Designing a minibinder against carbon monoxide dehydrogenase subunit G

The site on carbon monoxide dehydrogenase subunit G, from Pseudomonadota, poses a mixed chemical problem. Its hydrophobic side chains lie beside glycine-rich strands and charged residues, so a binder must cover greasy surface without stranding polar groups away from water. The structures and binding outcomes described here are all computer predictions, not measurements.

Target sequence: MELKEEIFIPASRETVYAALNDTEMLKACIPGCEELIRHSDTELEAKVVLKVGPVKARFAGKVTLNPYDPPRAFSLTGEGNGGAAGFAKGGADVVLEEVEGGTRLTYEAKADIGGKLAQLGSRLVQGTAKKLSAKFFACLAEKVSEGEAAPAA

Starting binder, 82 residues: SNSEEDLNITEEDLELLREIVEEAAERAGVEVEFEEDEESRRRRARSYFVIALAAIYAAGSGKKISLYFLLFILAFAYYLNQ

Co-folded model of the target and the binder:
């Protein structure tokens, strides 16, 4: 499973990158985030209530950042093993490009999903990426514009 | 366009997803509540799929969740259920 999205943010690349690493911005823009405590530049502690339709899940634990090429790029990687239910292995890569009028954020997410979950997953996510309108990125773009004047278009 | 009709989700598919969610959540120590709902089968299946992914990831990572993968899952979940 692979998802791609390009998002335009009317702010400088440095401002966008800083927002992605700002705990207050993250807490404000992560839907369902009840607590977000920074322990270091790369480790946070979070409590998030993920409510998706008729299902509500509470996640609590450490959250890790991996800023491998600031302010241009950073990645996130991870893998999980659900045993007989399946496995998930994936990551996302975020790249910020300076463009006319602001920053183009490109993110690519890949999830290698095995087992019965993989068969259903491909059927459920058809028509991907181009319609992905993440509230997080919209929130981020708005707050970034408030803190810095957008480059002229 | 709505081409999702070509990929109908059966009741058996939905039950499988629910089982996956329950197993993954138990392994991850994640508290999950299912509410009865008259939403379409496909929308319910999408919800179960997203929760299953998050729970499987949490179970395998020992609660070391990458922030941006969590954000991606959350954004994806809201997109699928808009």
């Amino acid at each position: 499973m692979e998802l791609k999205e390009e998002i335009f943010i009317p702010a400088s690349r440095e401002t966008v990158y800083a927002a992605l690493n700002d705990t207050e911005m993250l807490k404000a823009c992560i839907p369902g985030c009840e607590e977000l405590i920074r322990h270091s530049d790369t480790e946070l502690e979070a409590k998030v209530v993920l409510k998706v339709g008729p299902v509500k899940a509470r996640f609590a634990g450490k959250v890790t950042l991996n800023p491998y090429d600031p302010p241009r790029a950073f990645s996130l990687t991870g893998e999980g093993n659900g045993g007989a239910a399946g496995f998930a292995k994936g990551g996302a890569d975020v790249v910020l490009e300076e463009v006319e009028g602001g920053t183009r954020l490109t993110y690519e997410a890949k999830a290698d999903i095995g087992g019965k979950l993989a068969q259903l997953g491909s059927r459920l996510v058809q028509g991907t990426a181009k319609k992905l309108s993440a509230k997080f990125f919209a929130c981020l773009a708005e707050k970034v514009s408030e803190g810095e004047a957008a480059p002229a278009a | 366009s709505n081409s999702e009709e070509d990929l109908n989700i059966t009741e058996e598919d939905l039950e499988l997803l629910r089982e996956i969610v329950e197993e993954a959540a138990e392994r991850a120590g994640v508290e999950v509540e299912f509410e009865e709902d008259e939403e379409s089968r496909r929308r319910r299946a999408r919800s179960y799929f997203v929760i299953a992914l998050a729970a499987i990831y949490a179970a395998g990572s020992g609660k070391k969740i990458s922030l941006y993968f969590l954000l991606f899952i959350l954004a994806f979940a809201y997109y699928l259920n808009q």

The binder lays three helices against the target and pairs a short strand with the backbone of target K56 and R58. Each round mutates the working design, meaning the best one so far. Residues belong to the binder unless assigned to the target.

Round 1. Note that S61→N/L74→H is expected to strengthen the complex. Loop residue 61 moves from grazing target E79 to resting on target G78. In helix 3, H74 keeps leucine's contact with target L50 and adds target P31, plausibly because a flat ring suits proline. Either mutation could be responsible, and both enter the working design.

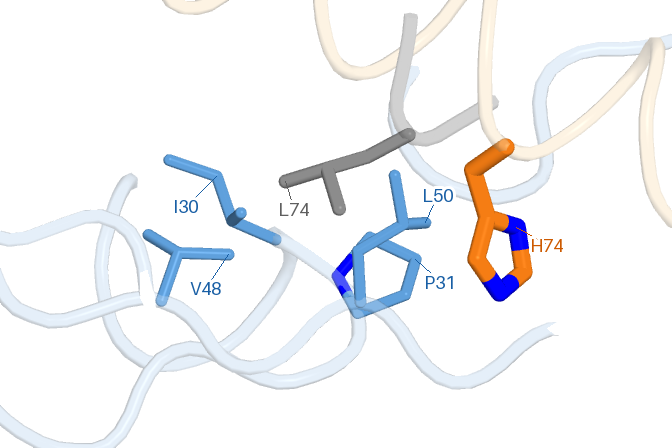
L74→H near target P31 and L50, with the old side chain gray, the new one orange and target residues blue. Dashes in these pictures mark polar contacts in a single prediction; the text counts only contacts that most of the models share.

Round 2. A54→Q/Y57→F/S66→N likely disfavors complex formation strongly and is dropped. Beforehand, helix 2 sets A54 against target F59 and Y57 against target G78 and G90, while loop residue S66 meets target L76. The variant cannot be placed reliably, so crowding by the larger glutamine is only a guess.

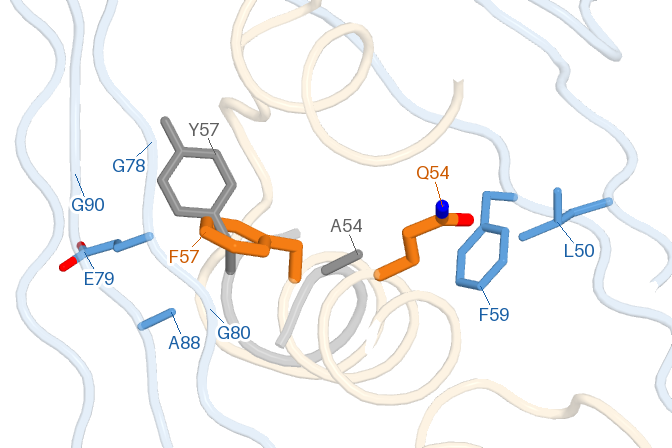
Y57→F and A54→Q near target F59, G78 and G90.

Round 3. Consider R42→F/S66→N, which tends to leave predicted binding alone. In helix 2, phenylalanine gives up arginine's hydrogen bonds to the backbone of target R123 and L124 but still covers that leucine, perhaps in compensation. Residue 66 stays against target L76. Neither mutation is kept.

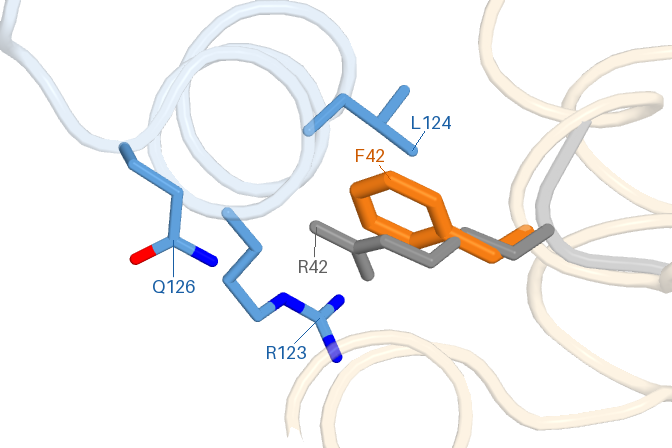
R42→F near target R123, L124 and Q126.

Round 4. Relative to the working design, S47→A/F49→L seems to disfavor complex formation, and it is discarded. Both positions lie in helix 2. Alanine lacks the hydroxyl that bonds to the backbone of target V52, and leucine retains target L117, G121 and L124 but falls short of target I113. Either loss could matter.

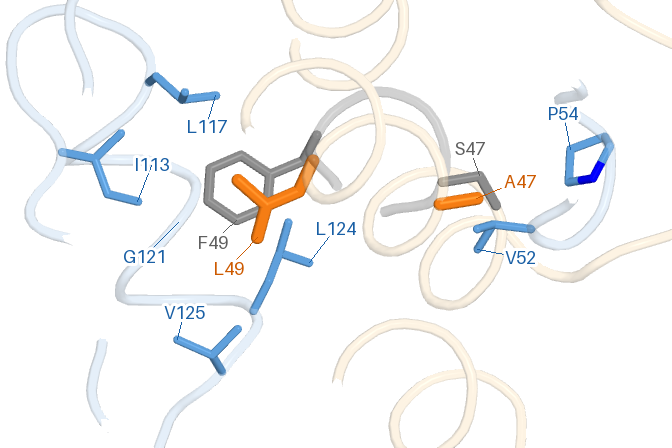
F49→L and S47→A near target V52, I113, L117 and L124.

Round 5. R42→F/N61→Q has essentially no effect on predicted binding. F42 again forfeits the backbone hydrogen bonds while touching target L124, and the longer Q61 only brushes target T77, G78 and E79. These losses appear tolerable, but the working design stands.

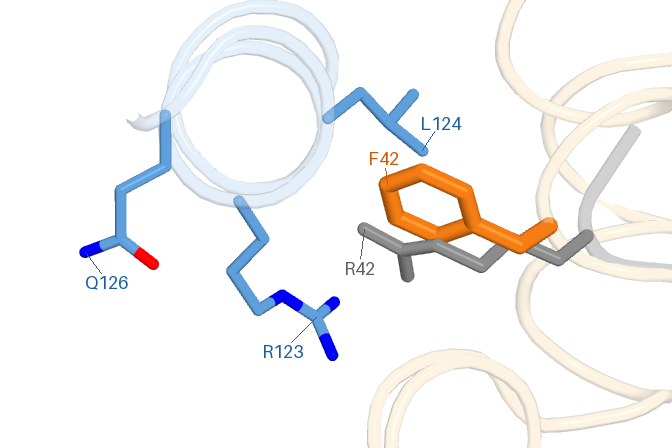
R42→F beside target R123 and L124.

Round 6. R46→Y/F76→V is expected to weaken the complex and is set aside. In helix 2, tyrosine preserves the packing and backbone hydrogen bond with target L124, although nearby R42 loses its own bonds. In helix 3, valine loses phenylalanine's contacts with target M1 and V125, possibly leaving hydrophobic surface uncovered.

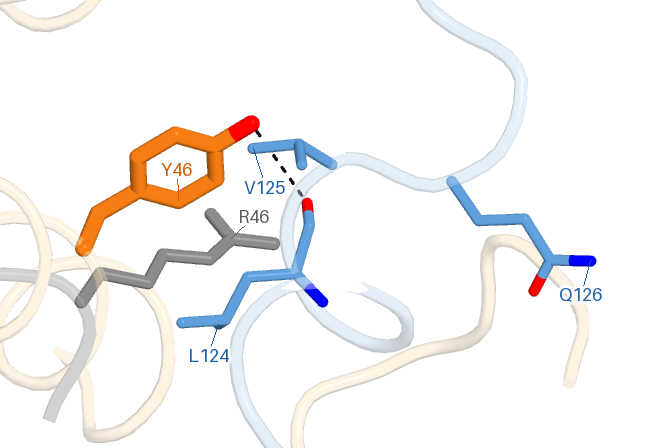
R46→Y near target L124, V125 and Q126.

Round 7. N8→W/V32→I likely disfavors complex formation by a wide margin and is rejected. In the working design, loop residue N8 makes a backbone hydrogen bond with target R123, and strand residue V32 touches target A57. Both mutations add bulk, but without a dependable structure the contacts cannot explain the result.

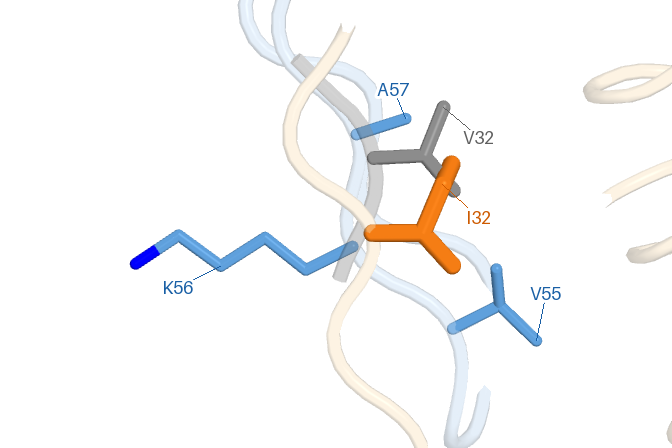
V32→I near target V55, K56 and A57.

Round 8. Consider E23→D/E35→I/I51→K, which greatly worsens predicted binding and is dropped. E23 in helix 1 only skims target G82, and loop residue E35 pairs with the backbone of target P54. I51 in helix 2 nestles among target L50, V52, V55 and A57. Burying a charge there is a plausible cause, though the variant yields no trustworthy arrangement to check.

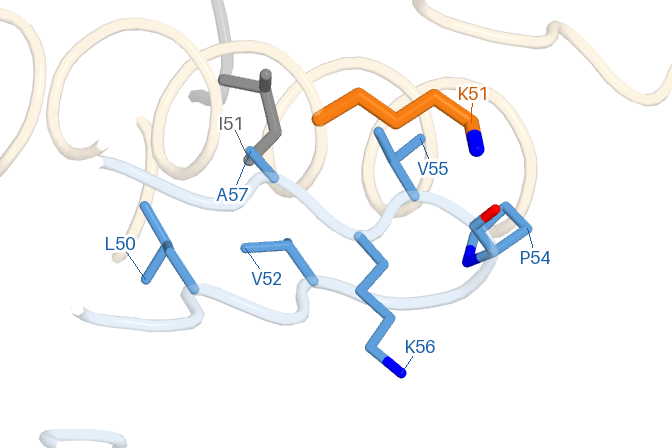
I51→K, overlaid on the earlier design's pose, near target L50, V52, V55 and A57.

Round 9. Relative to the working design, N2→P/S66→N/L71→A seems to favor complex formation. N66 stays on target L76 and adds a hydrogen bond to the backbone of target T64. In helix 3, A71 touches target F136 as leucine does, while residue 2, near the chain's start, has no lasting contact in either form. All three are carried forward. The new bond may help, but it does not appear with S66→N in round 3, so context seems to matter.

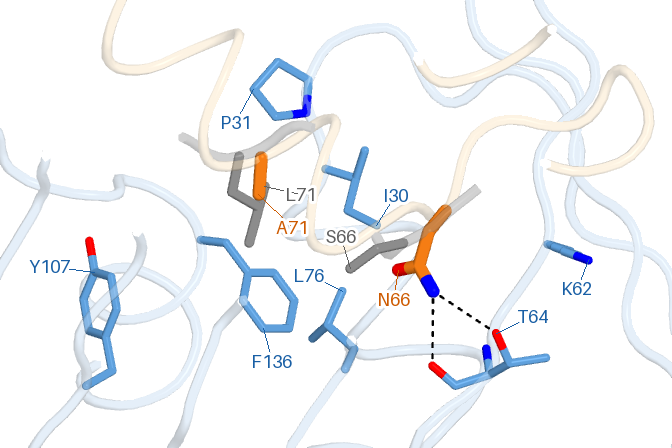
L71→A and S66→N near target T64, L76 and F136.

Round 10. R42→F/S47→A weakens predicted binding and is not kept. F42 settles on target L124, which arginine only grazes in this working design, while A47 loses the hydrogen bond to target V52. The extra packing apparently fails to offset that loss and others, including I20 against target K116.

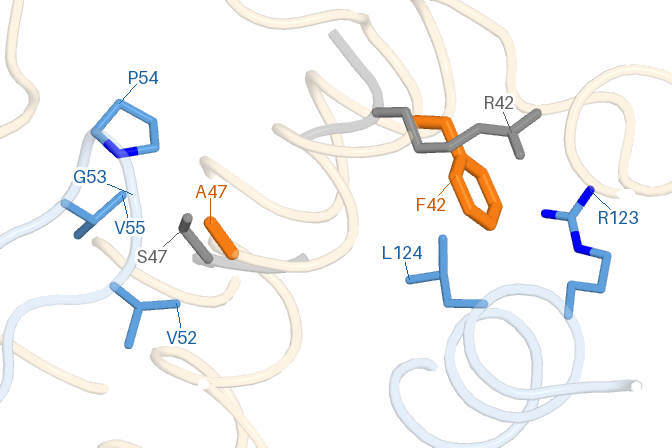
S47→A and R42→F near target V52, R123 and L124.

Round 11. Note that L16→E/A58→I is expected to weaken the complex. In helix 1, E16 gains a salt bridge with target K116 but puts charge against hydrophobic target L120. In helix 2, the bulkier I58 still meets target F59, while K64 and I65 lose their hold on target A60. Dehydrating the charge or displacing that loop may outweigh the bridge. The pair is discarded.

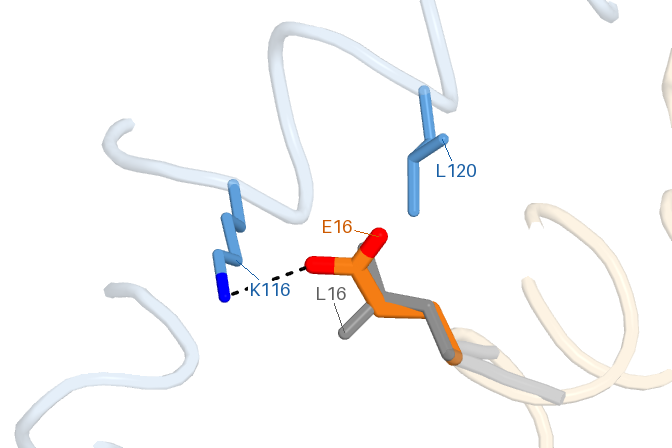
L16→E near target K116 and L120.

Round 12. L17→G/F76→A likely disfavors complex formation and is dropped. Glycine nearly loses leucine's contact with target L120 and may loosen helix 1. Alanine gives up target M1 and V125 and scarcely reaches target L132. Both remove hydrophobic surface, so the blame cannot be assigned to one.

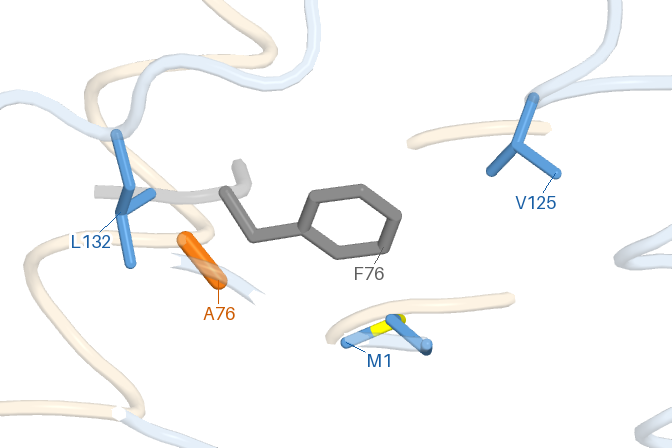
F76→A near target M1, V125 and L132.

Round 13. Consider E39→D/I65→S, which tends to worsen modelled binding. Both are loop positions. Residue 39 loses only faint contact with target G53 and P54. Residue 65 loses packing on target F59 and backbone pairing with target A60, suggesting that isoleucine helps position its own backbone. Neither mutation is retained.

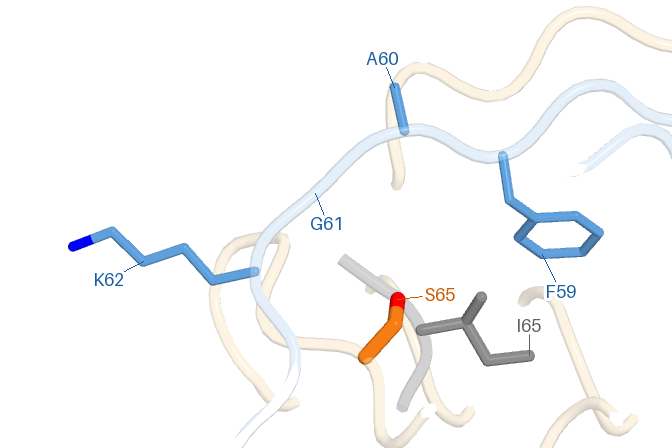
I65→S near target F59, A60 and K62.

Round 14. Compared with the working design, D37→S/Y57→F seems to favor complex formation. Loop residue S37 meets target P54, where aspartate has no stable contact. Residue 57 extends from target A88 to cover target G78, E79, K89 and G90 as well. Without its hydroxyl, the ring may lie more easily on these glycine-rich strands. Both mutations are adopted, with credit shared, even though Y57→F was among those dropped in round 2.

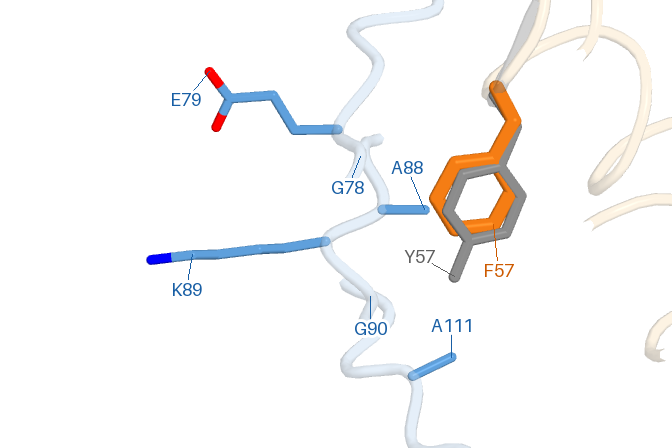
Y57→F near target G78, E79, A88, K89 and G90.

Round 15. R42→F/R46→L/I73→F weakens computed binding and is set aside. Both arginines' hydrogen bonds to the target backbone disappear, and F73 in helix 3 adds only glancing contact with target M1 and L50. Given rounds 3 and 5, losing both donors may cost more than losing R42 alone.

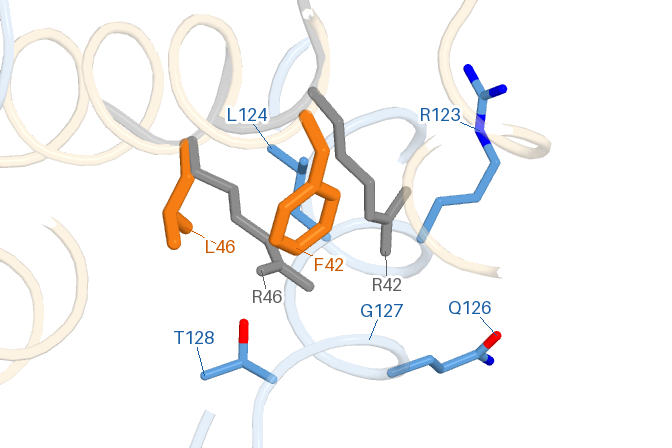
R42→F and R46→L near target R123, L124, G127 and T128.

Round 16. S47→A/L67→I is expected to leave the complex about unchanged and is not adopted. In helix 3, residue 67 exchanges target I30 and A46 for target L26, keeping its backbone bond with target K62. A47 again loses the bond to target V52, which is therefore either dispensable here or compensated.

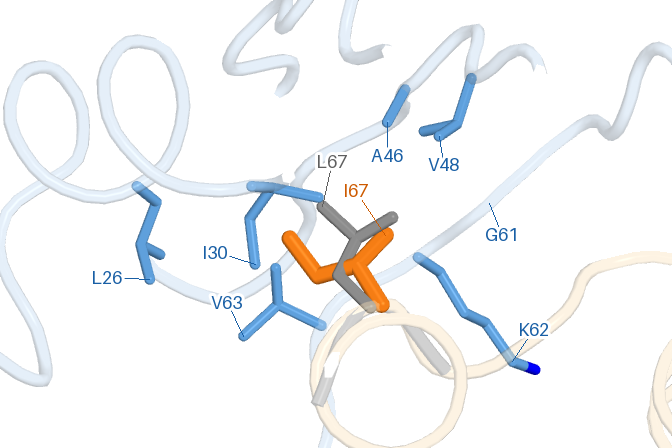
L67→I near target L26, I30, A46 and V63.

Round 17. S47→A/F76→A likely disfavors complex formation and is rejected. The serine hydrogen bond goes again, and A76 touches target M1 but no longer target V125. Comparison with round 16 points toward the missing ring, without isolating it.

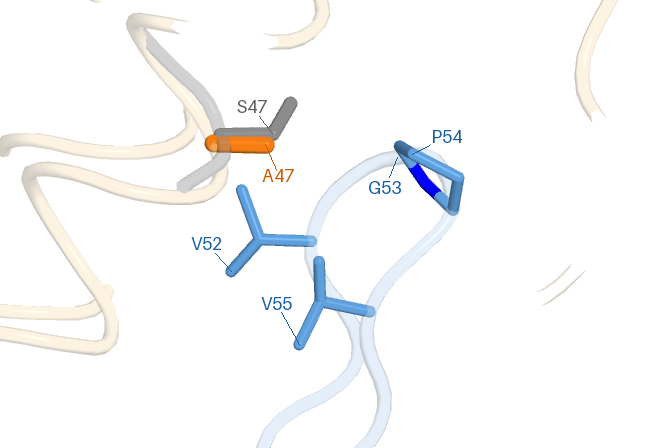
S47→A near target V52, G53 and P54.

Round 18. Consider A58→Y/F76→A, which sharply worsens predicted binding and is dropped. Y58 stays on target F59 and gains a hydrogen bond to the backbone of target A60, but K64 loses target A60 and G61, and A76 has no persistent contact. Tyrosine may crowd the loop, compounding the loss of the ring.

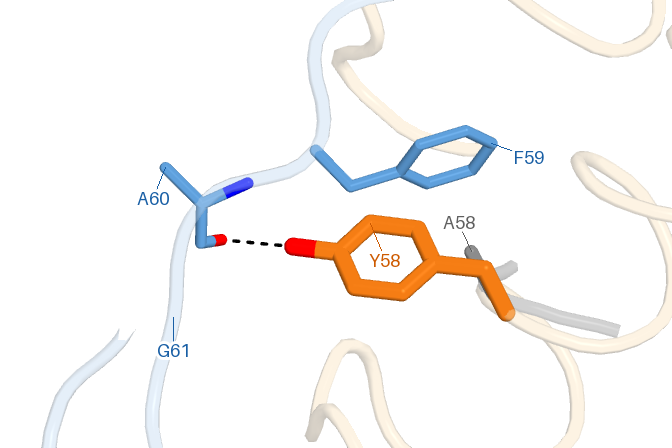
A58→Y near target F59, A60 and G61.

The best design overall comes from round 14 and carries N2→P/D37→S/Y57→F/S61→N/S66→N/L71→A/L74→H. It is predicted to bind far better than the start, with a confidently modelled interface.

Final sequence: SPSEEDLNITEEDLELLREIVEEAAERAGVEVEFEESEESRRRRARSYFVIALAAIFAAGNGKKINLYFLAFIHAFAYYLNQ

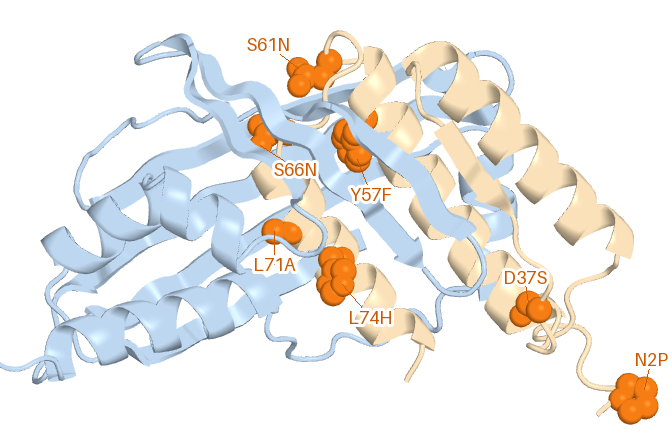
The final complex, with the target pale blue, the binder pale orange and side chains that differ from the start as orange spheres.

The predictions favor a binder that covers this target's hydrophobic patches with nonpolar side chains: L16 and L17 on target L120, F49 on target I113 and L117, I51 among target L50, V52 and V55, and I65 on target F59. They favor a large side chain at 76, since every variant that shrinks it fares worse, though always alongside another mutation. The favored combinations also place phenylalanine at 57 over the glycine-rich strands, histidine at 74 beside target P31, asparagine at 61 and 66, and small residues at 37 and 71.

The favored polar contacts mostly address the target's backbone, through strand pairing at 31 and 33, loop pairing at 65, and donors at 46 and 66. The donors at 42 and 47 are sometimes dispensable. With the caution that mutations always come in groups, the predictions argue against charge at 16 or 51, added bulk at 54 or 58, and trimming the hydrophobic side chains at 17, 49, 65 or 76.